# Edits to a minibinder against a Xenophilus azovorans Rieske protein

The binder covers a surface of strands, short helices and loops on a Rieske 2Fe-2S domain-containing protein from Xenophilus azovorans, where hydrophobic patches lie beside arginines and exposed backbone. All structures and outcomes here are model predictions, untested by experiment.

Target sequence: MSTTPRIDPVDQRLETGLQDVWHAVCPSGFIQERPVSLRRFGYRLALWRGADGQVHALEDRCPHRGAPLSQGVTMGDRLSCPYHGVEVRCDGVVTSVPGSPGCKLEGQKATRSFHVREVAGAVFLYNASEPVDEPPPLVLPEQ

Starting binder, 78 residues: GDLIEAYRELERGEISIEEFLEKIKKFDDLEKIAEFGRSLSIKEAISLLDKIFRNMGPDDPEVDRFADYIFPFPFYKQ

Predicted starting complex, target first:
């Protein structure tokens, strides 16, 4: 019996998207204070506009039990998980675990975060293959 | 026709966004899909994004997968 998996090359490449480039992911007007869920790069993402007007993006998965963060509430630069109120900051750090204060999860970066830019009415995310402190500049094509 | 021609048909209203996406889903040349995305002006890309977002729903896995190759903007240092 063959154990060699058959992988469609198109499907395989589509799972991750083009890496190490900026992607336009949605119009700016779709992102307000309430979190929005969307799928890109093989992730379910939660996007929201923080109190400072900046758009933030996290994997839409609470590190506690995997609840969708996009179904929670915005608290400035963080989202509060809908099930147990775990708070995750826009850089992916868990800042509060109300059911277990002081547990090891608090203070840990436990949720994937993304670099975000807004340009020309669109939200761009950088699809990094490895964590970077500063992504390359977003330079729009001349048109 | 190719991807650019399909896009022009969409712009002219000759096909729907659903028909456009069905045409491009049949391509197995991801380099051509990525080249198409890079050929759009920012205004064209945003307009196409808006049509996709409004017409196909944000969690359609076929649309989300192809969008990762339609809208990359490889703006690393040149």
């Amino acid at each position: 019996m063959s154990t060699t998996p058959r992988i469609d090359p198109v499907d395989q490449r589509l799972e991750t998207g083009l890496q190490d480039v900026w992607h336009a992911v949605c119009p700016s007007g779709f992102i307000q204070e309430r979190p929005v869920s969307l799928r890109r790069f093989g992730y379910r993402l939660a996007l929201w506009r923080g109190a400072d007007g900046q758009v933030h993006a996290l994997e839409d998965r609470c590190p506690h039990r995997g609840a969708p963060l996009s179904q929670g509430v915005t608290m400035g630069d963080r989202l509060s998980c809908p099930y147990h109120g775990v708070e995750v900051r826009c850089d992916g750090v868990v800042t509060s675990v109300p059911g277990s204060p002081g547990c090891k999860l608090e203070g840990q970066k436990a949720t994937r975060s993304f670099h975000v830019r807004e340009v020309a009415g669109a939200v761009f995310l950088y699809n990094a293959s490895e964590p970077v402190d500063e992504p390359p500049p977003l330079v729009l094509p001349e048109q | 026709g190719d991807l650019i021609e399909a896009y022009r048909e969409l712009e002219r209203g000759e096909i729907s966004i659903e028909e456009f996406l069905e045409k491009i889903k049949k391509f197995d040349d991801l380099e051509k899909i990525a080249e198409f995305g890079r050929s759009l002006s920012i205004k064209e890309a945003i307009s196409l994004l808006d049509k996709i977002f409004r017409n196909m729903g944000p969690d359609d896995p076929e649309v989300d997968r192809f969008a990762d190759y339609i809208f990359p903007f490889p703006f690393y240092k040149q």

The binder meets the target mainly through its fourth and fifth helices and the loop that follows. Each mutant edits the running best, initially the starting binder, and is compared with it.

## 1. p.Ser39Thr/p.Arg65Glu

Scoring of p.Ser39Thr/p.Arg65Glu against the target predicts binding about level with the running best. Binder position 39, in the third helix, has no stable contact either way. In the fifth helix, Glu65 gives up arginine's salt bridge to target Asp11 and its packing on Leu14. That bridge appears dispensable, although new contacts elsewhere may compensate.

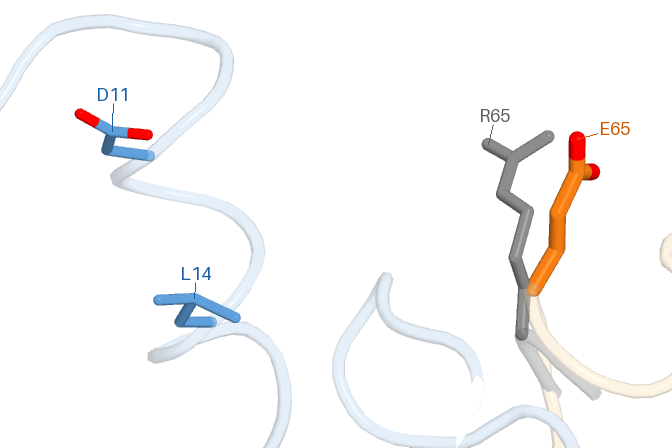
Position 65 in p.Arg65Glu near target Asp11 and Leu14, with the old side chain gray, the new one orange and target residues blue. The close-ups each come from a single predicted structure, whose polar contacts are dashed; the text follows the consensus of the predictions, so the two can differ.

## 2. p.Phe73Ile

The predicted binding outlook for p.Phe73Ile is negative. In the binder's last loop, Phe73 shares a backbone hydrogen bond with target Trp22 and rests against Ala24 and Phe124. The mutant has no reliable placement, so the effect of the smaller, branched side chain cannot be traced.

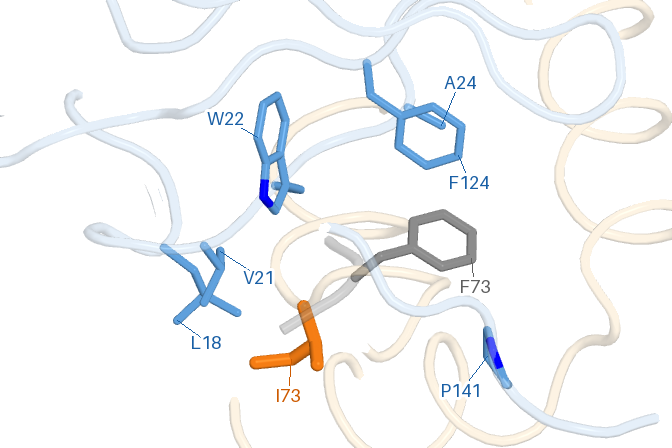
p.Phe73Ile laid onto the earlier design's pose, near target Trp22, Ala24 and Phe124.

## 3. p.Tyr69Asp/p.Phe71Arg

The short version for p.Tyr69Asp/p.Phe71Arg: worse predicted binding. Binder Tyr69, in the fifth helix, hydrogen-bonds to the backbone of target Arg13 and covers Leu14 and Gly17. Binder loop residue Phe71 pairs backbones with target Ala24 and lies against it. Replacing both rings with charges plausibly strips away packing, but the mutant's position is uncertain and the effects cannot be separated.

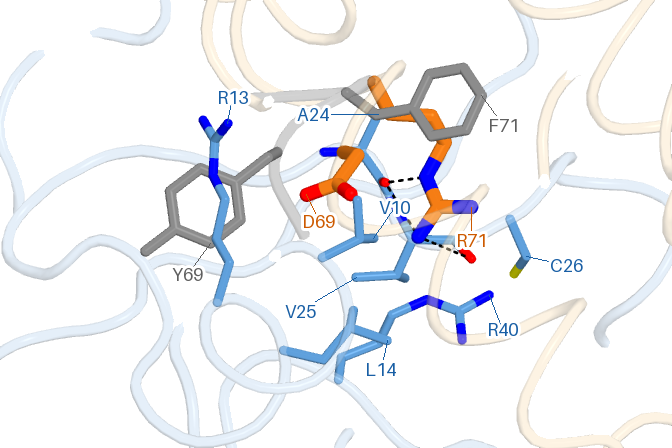
p.Tyr69Asp/p.Phe71Arg near target Arg13, Leu14 and Ala24.

## 4. p.Arg65Ile

Modelling places p.Arg65Ile roughly level with the running best. Binder Ile65 keeps the contact with target Leu14 but cannot form a salt bridge to Asp11, again suggesting that this charge pair matters little.

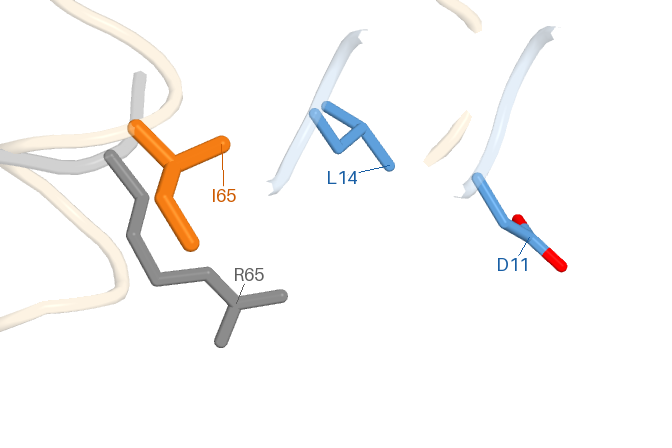
p.Arg65Ile beside target Asp11 and Leu14.

## 5. p.Phe66Lys/p.Phe75Lys

The predicted binding outlook for p.Phe66Lys/p.Phe75Lys is strongly positive, and this mutant becomes the running best. Binder Phe66, in the fifth helix, had rested on target Leu14, while loop residue Phe75 only grazed Pro141. Neither lysine makes a lasting contact.

The binder instead shifts: its Tyr76 now hydrogen-bonds to target Arg13 and meets Leu18, and its Ala67 settles against target Arg40. Lysine suits solvent exposure better than phenylalanine, which may favor this arrangement, but neither edit can take the credit alone.

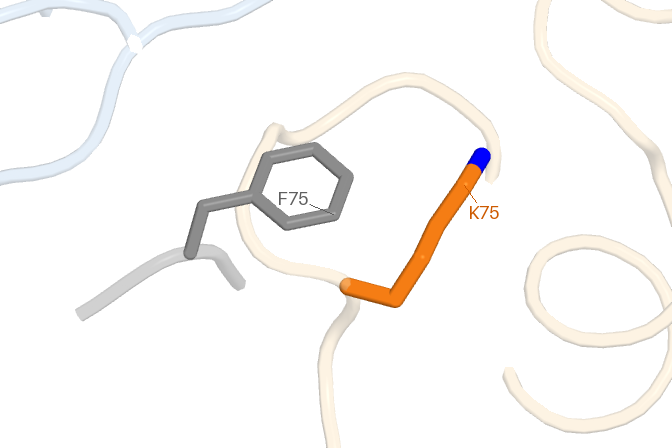
p.Phe75Lys, with the old binder laid onto the new pose and no target residue close enough to draw.

## 6. p.Pro72Ile

In short, p.Pro72Ile is expected to bind far worse. Binder loop residue Pro72 lies against target Leu18 and His23. Isoleucine keeps both and adds Val21, but binder Tyr76 loses its hold on target Arg13 and Leu18. A branched side chain may disturb how the loop sits.

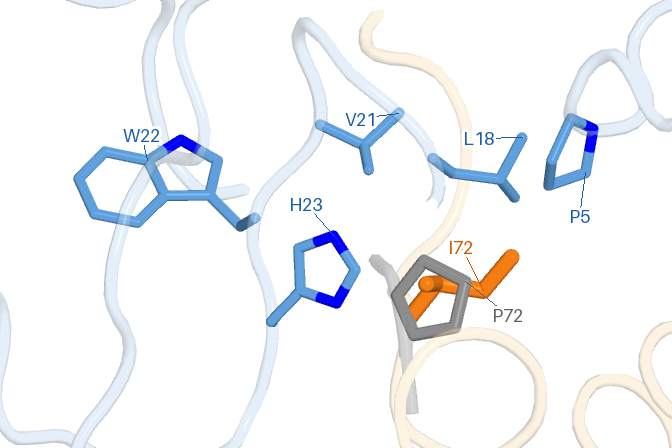
p.Pro72Ile near target Leu18, Val21 and His23.

## 7. p.Phe73His/p.Lys77Arg

Predicted binding for p.Phe73His/p.Lys77Arg falls far below the running best. Binder Phe73 now sits among target Phe124, Leu140 and Pro141. Histidine keeps the backbone bond to target Trp22 and touches Leu138 and Pro141, but leaves Phe124 and Leu140. Binder loop position 77 has no stable contact either way, so a polar ring in a hydrophobic patch is the likelier cause.

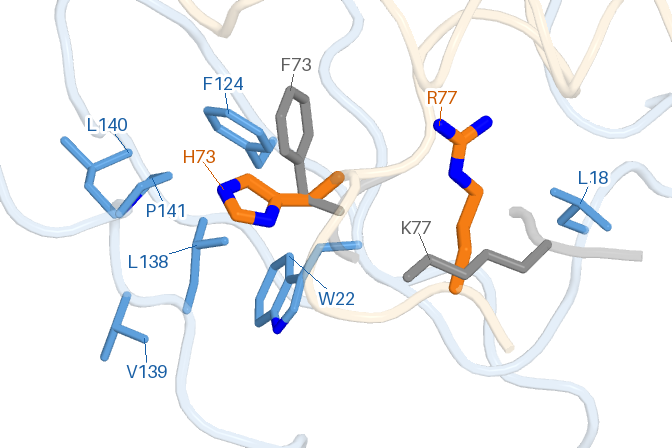
p.Phe73His/p.Lys77Arg, with target Trp22, Phe124, Leu138, Leu140 and Pro141.

## 8. p.Tyr69Lys

For p.Tyr69Lys, the computed binding outlook is negative. Binder Tyr69 spans target Arg13, Leu14, Gly17 and Leu18. Lysine loses this packing and the hydrogen bond, and puts a positive charge near target Arg13. Since the aspartate-bearing mutant also fares worse, losing the ring may matter as well as repulsion.

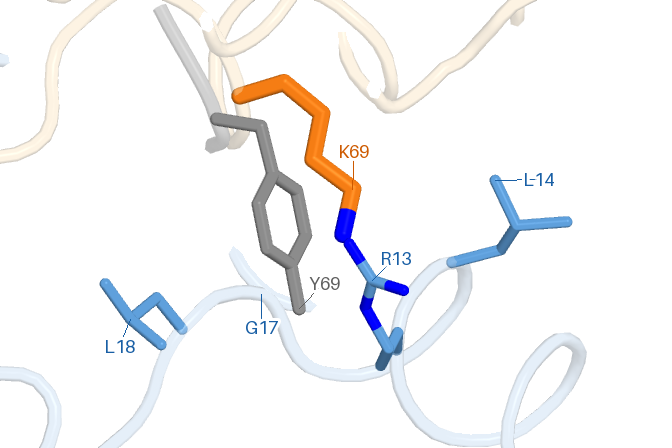
p.Tyr69Lys near target Arg13, Leu14, Gly17 and Leu18.

## 9. p.Arg54Leu/p.Pro74Met

The short version for p.Arg54Leu/p.Pro74Met: much worse modelled binding. In the binder's fourth helix, Leu54 loses only a glancing contact with target Phe30. In the loop, Met74 trades proline's contact with target Val21 for Leu18, and binder Tyr76 moves from target Arg13 and Leu18 to Pro141. Proline may hold the loop in shape, though that edit is not isolated.

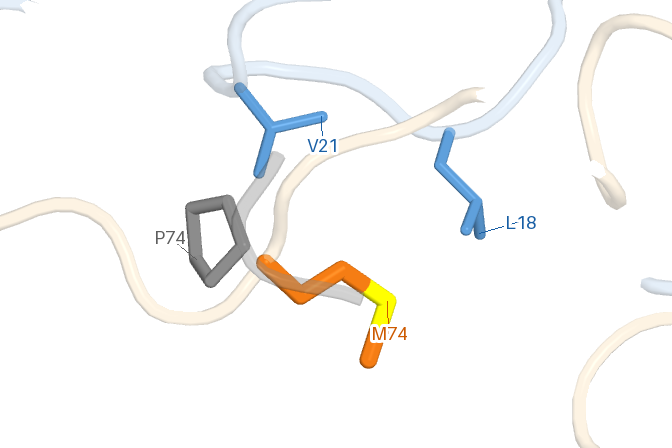
p.Pro74Met beside target Leu18 and Val21.

## 10. p.Pro72Ser/p.Phe73Leu

The prediction for p.Pro72Ser/p.Phe73Leu places it below the running best. Binder Ser72 still meets target Leu18 and His23. Binder Leu73 retains target Trp22 and Phe124 but no longer reaches Leu140 or Pro141, and the binder shifts. A looser loop, poorer coverage of the patch, or both could be responsible.

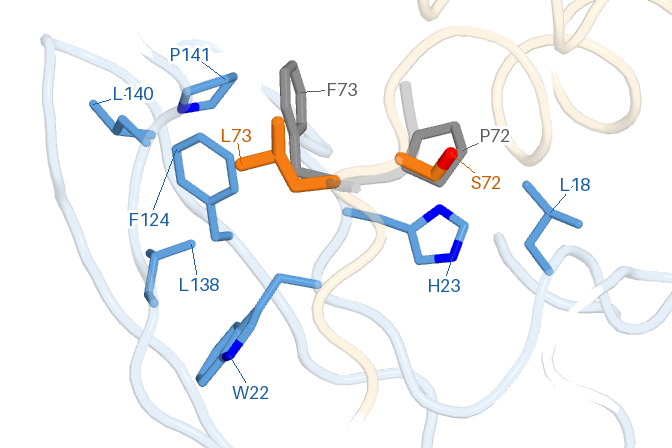
p.Pro72Ser/p.Phe73Leu near target Leu18, Trp22, His23 and Phe124.

## 11. p.Asp28Glu/p.Asp68Leu

The modelled binding outlook for p.Asp28Glu/p.Asp68Leu is strongly negative. Binder loop position 28 loses only a marginal contact with target Asp11. Binder Asp68, in the fifth helix, forms a salt bridge with target Arg40 and a hydrogen bond to the Phe41 backbone. Leucine still fits against target Gly17 and Phe41 but makes neither bond, and binder Ala67 loses its backbone bond to target Arg40. The site probably needs a polar side chain.

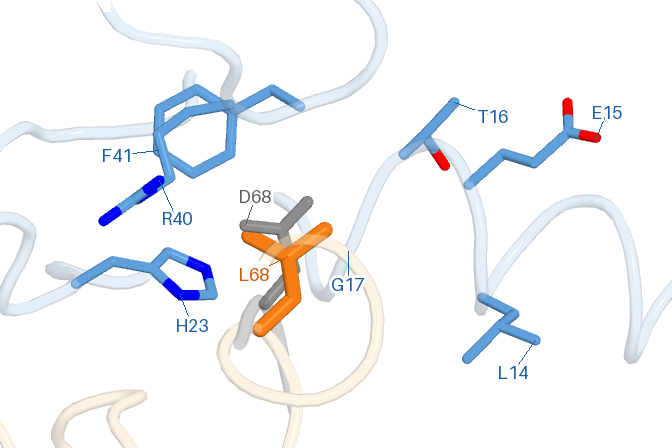
p.Asp68Leu near target Gly17, Arg40 and Phe41.

## 12. p.Lys43Gln/p.Phe73Val

In brief, p.Lys43Gln/p.Phe73Val is predicted to leave binding about unchanged. Binder position 43, in the fourth helix, skims target Gln143 either way. Binder Val73 keeps the backbone bond and nestles against target Trp22, Phe124, Leu138 and Leu140. A ring is therefore not essential in this background. The contacts do not explain why isoleucine fares worse in the earlier one.

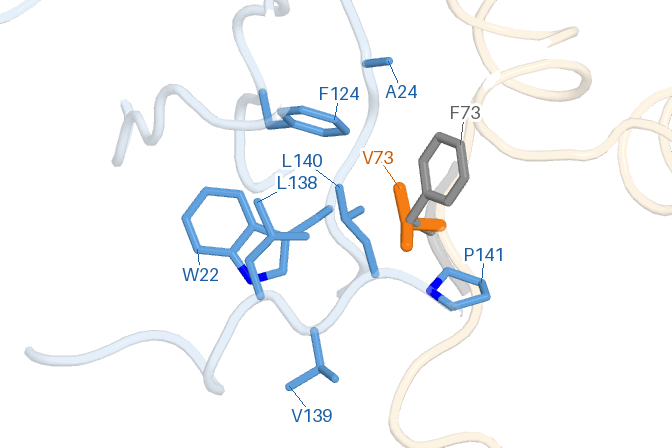
p.Phe73Val among target Trp22, Phe124, Leu138 and Leu140.

## 13. p.Pro72His

Computed binding for p.Pro72His is about level with the running best. Binder His72 keeps target Leu18 but loses His23, while binder Asp68 gains a backbone bond to target Leu18. Binder Tyr76 loses the same contacts as with p.Pro72Ile, so neither that loss nor removing proline explains the isoleucine result by itself.

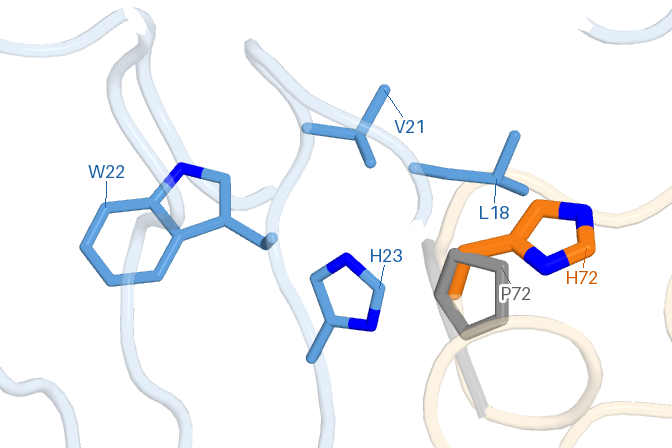
p.Pro72His near target Leu18 and His23.

## 14. p.Leu49Tyr/p.Asp50Trp

The predicted binding outlook for p.Leu49Tyr/p.Asp50Trp is very negative. In the binder's fourth helix, Leu49 lies on target Ala24 and Val25, and Asp50 on Pro27. The mutant cannot be placed with confidence, perhaps because the bulky rings crowd this close approach.

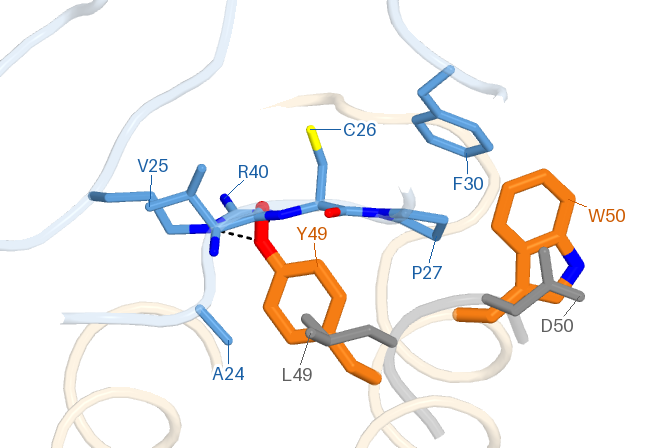
p.Leu49Tyr/p.Asp50Trp near target Ala24, Val25 and Pro27.

## 15. p.Leu49Tyr

The short version for p.Leu49Tyr alone: far worse computed binding. Again no dependable pose emerges, so tyrosine suffices for a large predicted loss, and tryptophan's effect remains unknown. The space over target Ala24 and Val25 appears better suited to leucine than to a larger, hydroxyl-bearing ring.

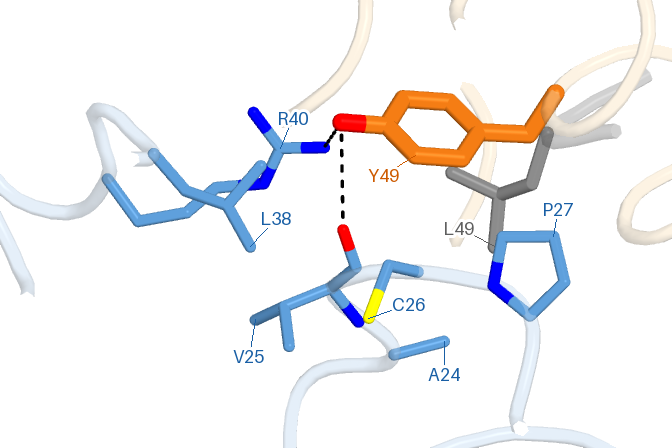
p.Leu49Tyr beside target Ala24 and Val25.

## 16. p.Leu30Phe/p.Phe71Gly

Modelling puts p.Leu30Phe/p.Phe71Gly far below the running best, with no trustworthy pose. Binder Leu30, in the third helix, only brushes target Ile7, Arg13 and Leu14. Glycine at binder position 71 removes the ring from target Ala24 and may loosen the backbone pairing there, though crowding at position 30 could also contribute.

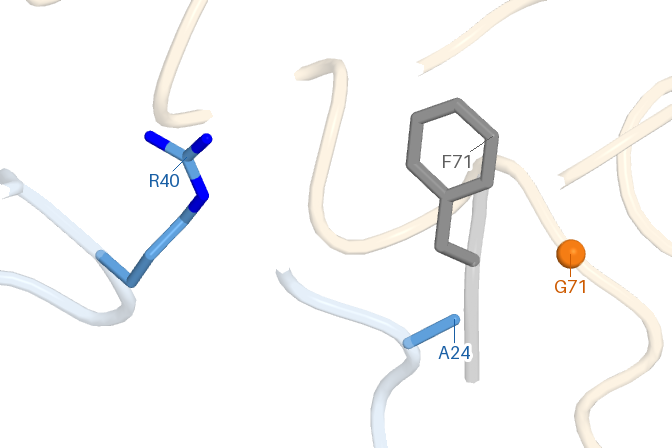
p.Phe71Gly near target Ala24 and Arg40.

## 17. p.Phe53Met

For p.Phe53Met, the modelled binding outlook is about neutral. In the binder's fourth helix, methionine keeps phenylalanine's contacts with target Cys26, Phe30 and Leu38 while giving up Val25 and Pro27. A flexible hydrophobic side chain seems adequate here.

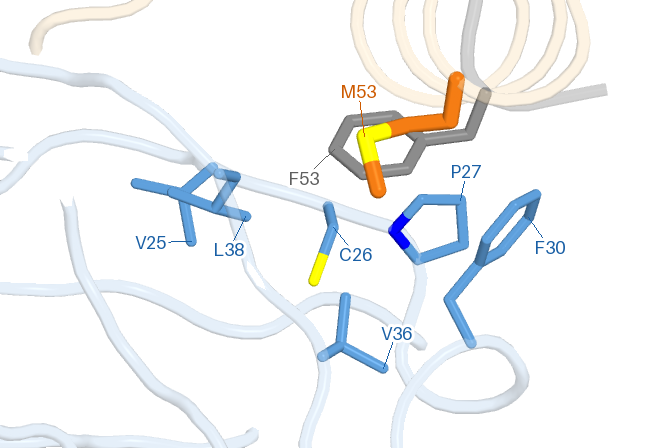
p.Phe53Met near target Cys26, Phe30 and Leu38.

## 18. p.Asp68Asn

In short, p.Asp68Asn is predicted to bind better, and it becomes the running best. Binder Asn68 exchanges the salt bridge to target Arg40 for a hydrogen bond, and still lies against Gly17 and Phe41. It loses the bond to the target Phe41 backbone but gains one to the Leu14 backbone and pairs its own backbone with Leu18. Binder Arg65 also gains a salt bridge to target Glu15. An amide both donates and accepts hydrogen bonds, which may suit this site better than aspartate or leucine.

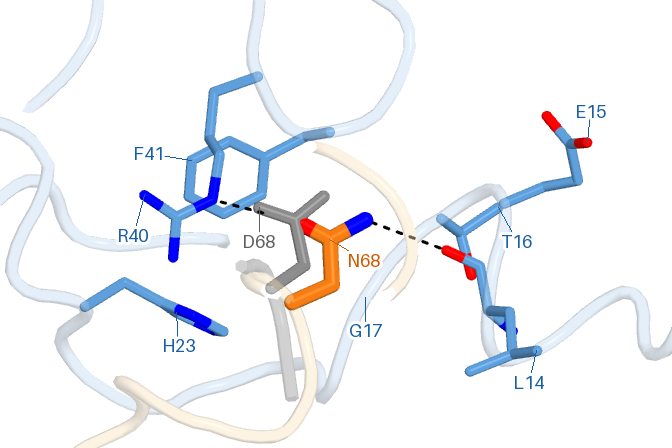
p.Asp68Asn near target Leu14, Gly17, Arg40 and Phe41.

## The best design and what the target favors

The overall best carries p.Phe66Lys/p.Asp68Asn/p.Phe75Lys. It is predicted to bind far better than the starting binder, with a confidently modelled interface.

Final binder: GDLIEAYRELERGEISIEEFLEKIKKFDDLEKIAEFGRSLSIKEAISLLDKIFRNMGPDDPEVDRKANYIFPFPKYKQ

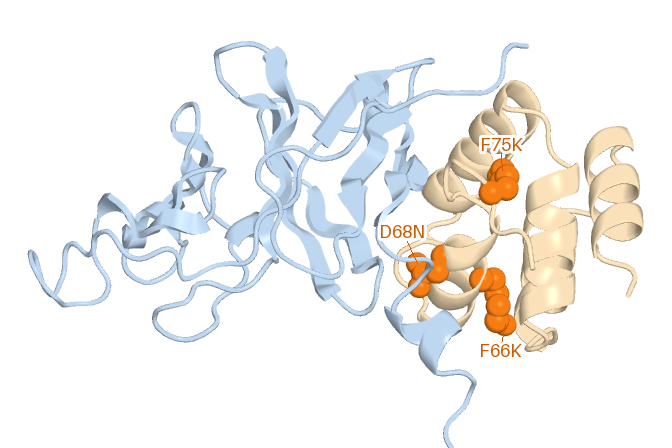
The final complex, with the target pale blue, the binder pale orange and side chains that differ from the start as orange spheres.

On the binder's fourth helix, the predictions favor leucine over tyrosine at 49, against target Ala24 to Cys26, and accept phenylalanine or methionine at 53, against target Phe30 and Leu38. On the fifth helix, they favor a small polar side chain at 68, preferably asparagine, beside target Arg40, and tyrosine at 69, across target Arg13 to Leu18. Binder position 65 tolerates varied chemistry.

In the loop, binder residues 71 and 73 pair backbones with target Ala24 and Trp22. The predictions support keeping Phe71 and Pro74, with proline or histidine at 72. Position 73 needs a well-fitting hydrophobic side chain against target Phe124 and Leu140: phenylalanine or apparently valine, but not isoleucine. Lysines at 66 and 75 are favored as a pair, without lasting target contacts of their own.

The predictions argue against extra bulk at binder position 49, charge at 69 and isoleucine at 72. With less certainty, because the edits come in pairs, they also disfavor leucine at 68, removing the ring at 71, and histidine or leucine at 73.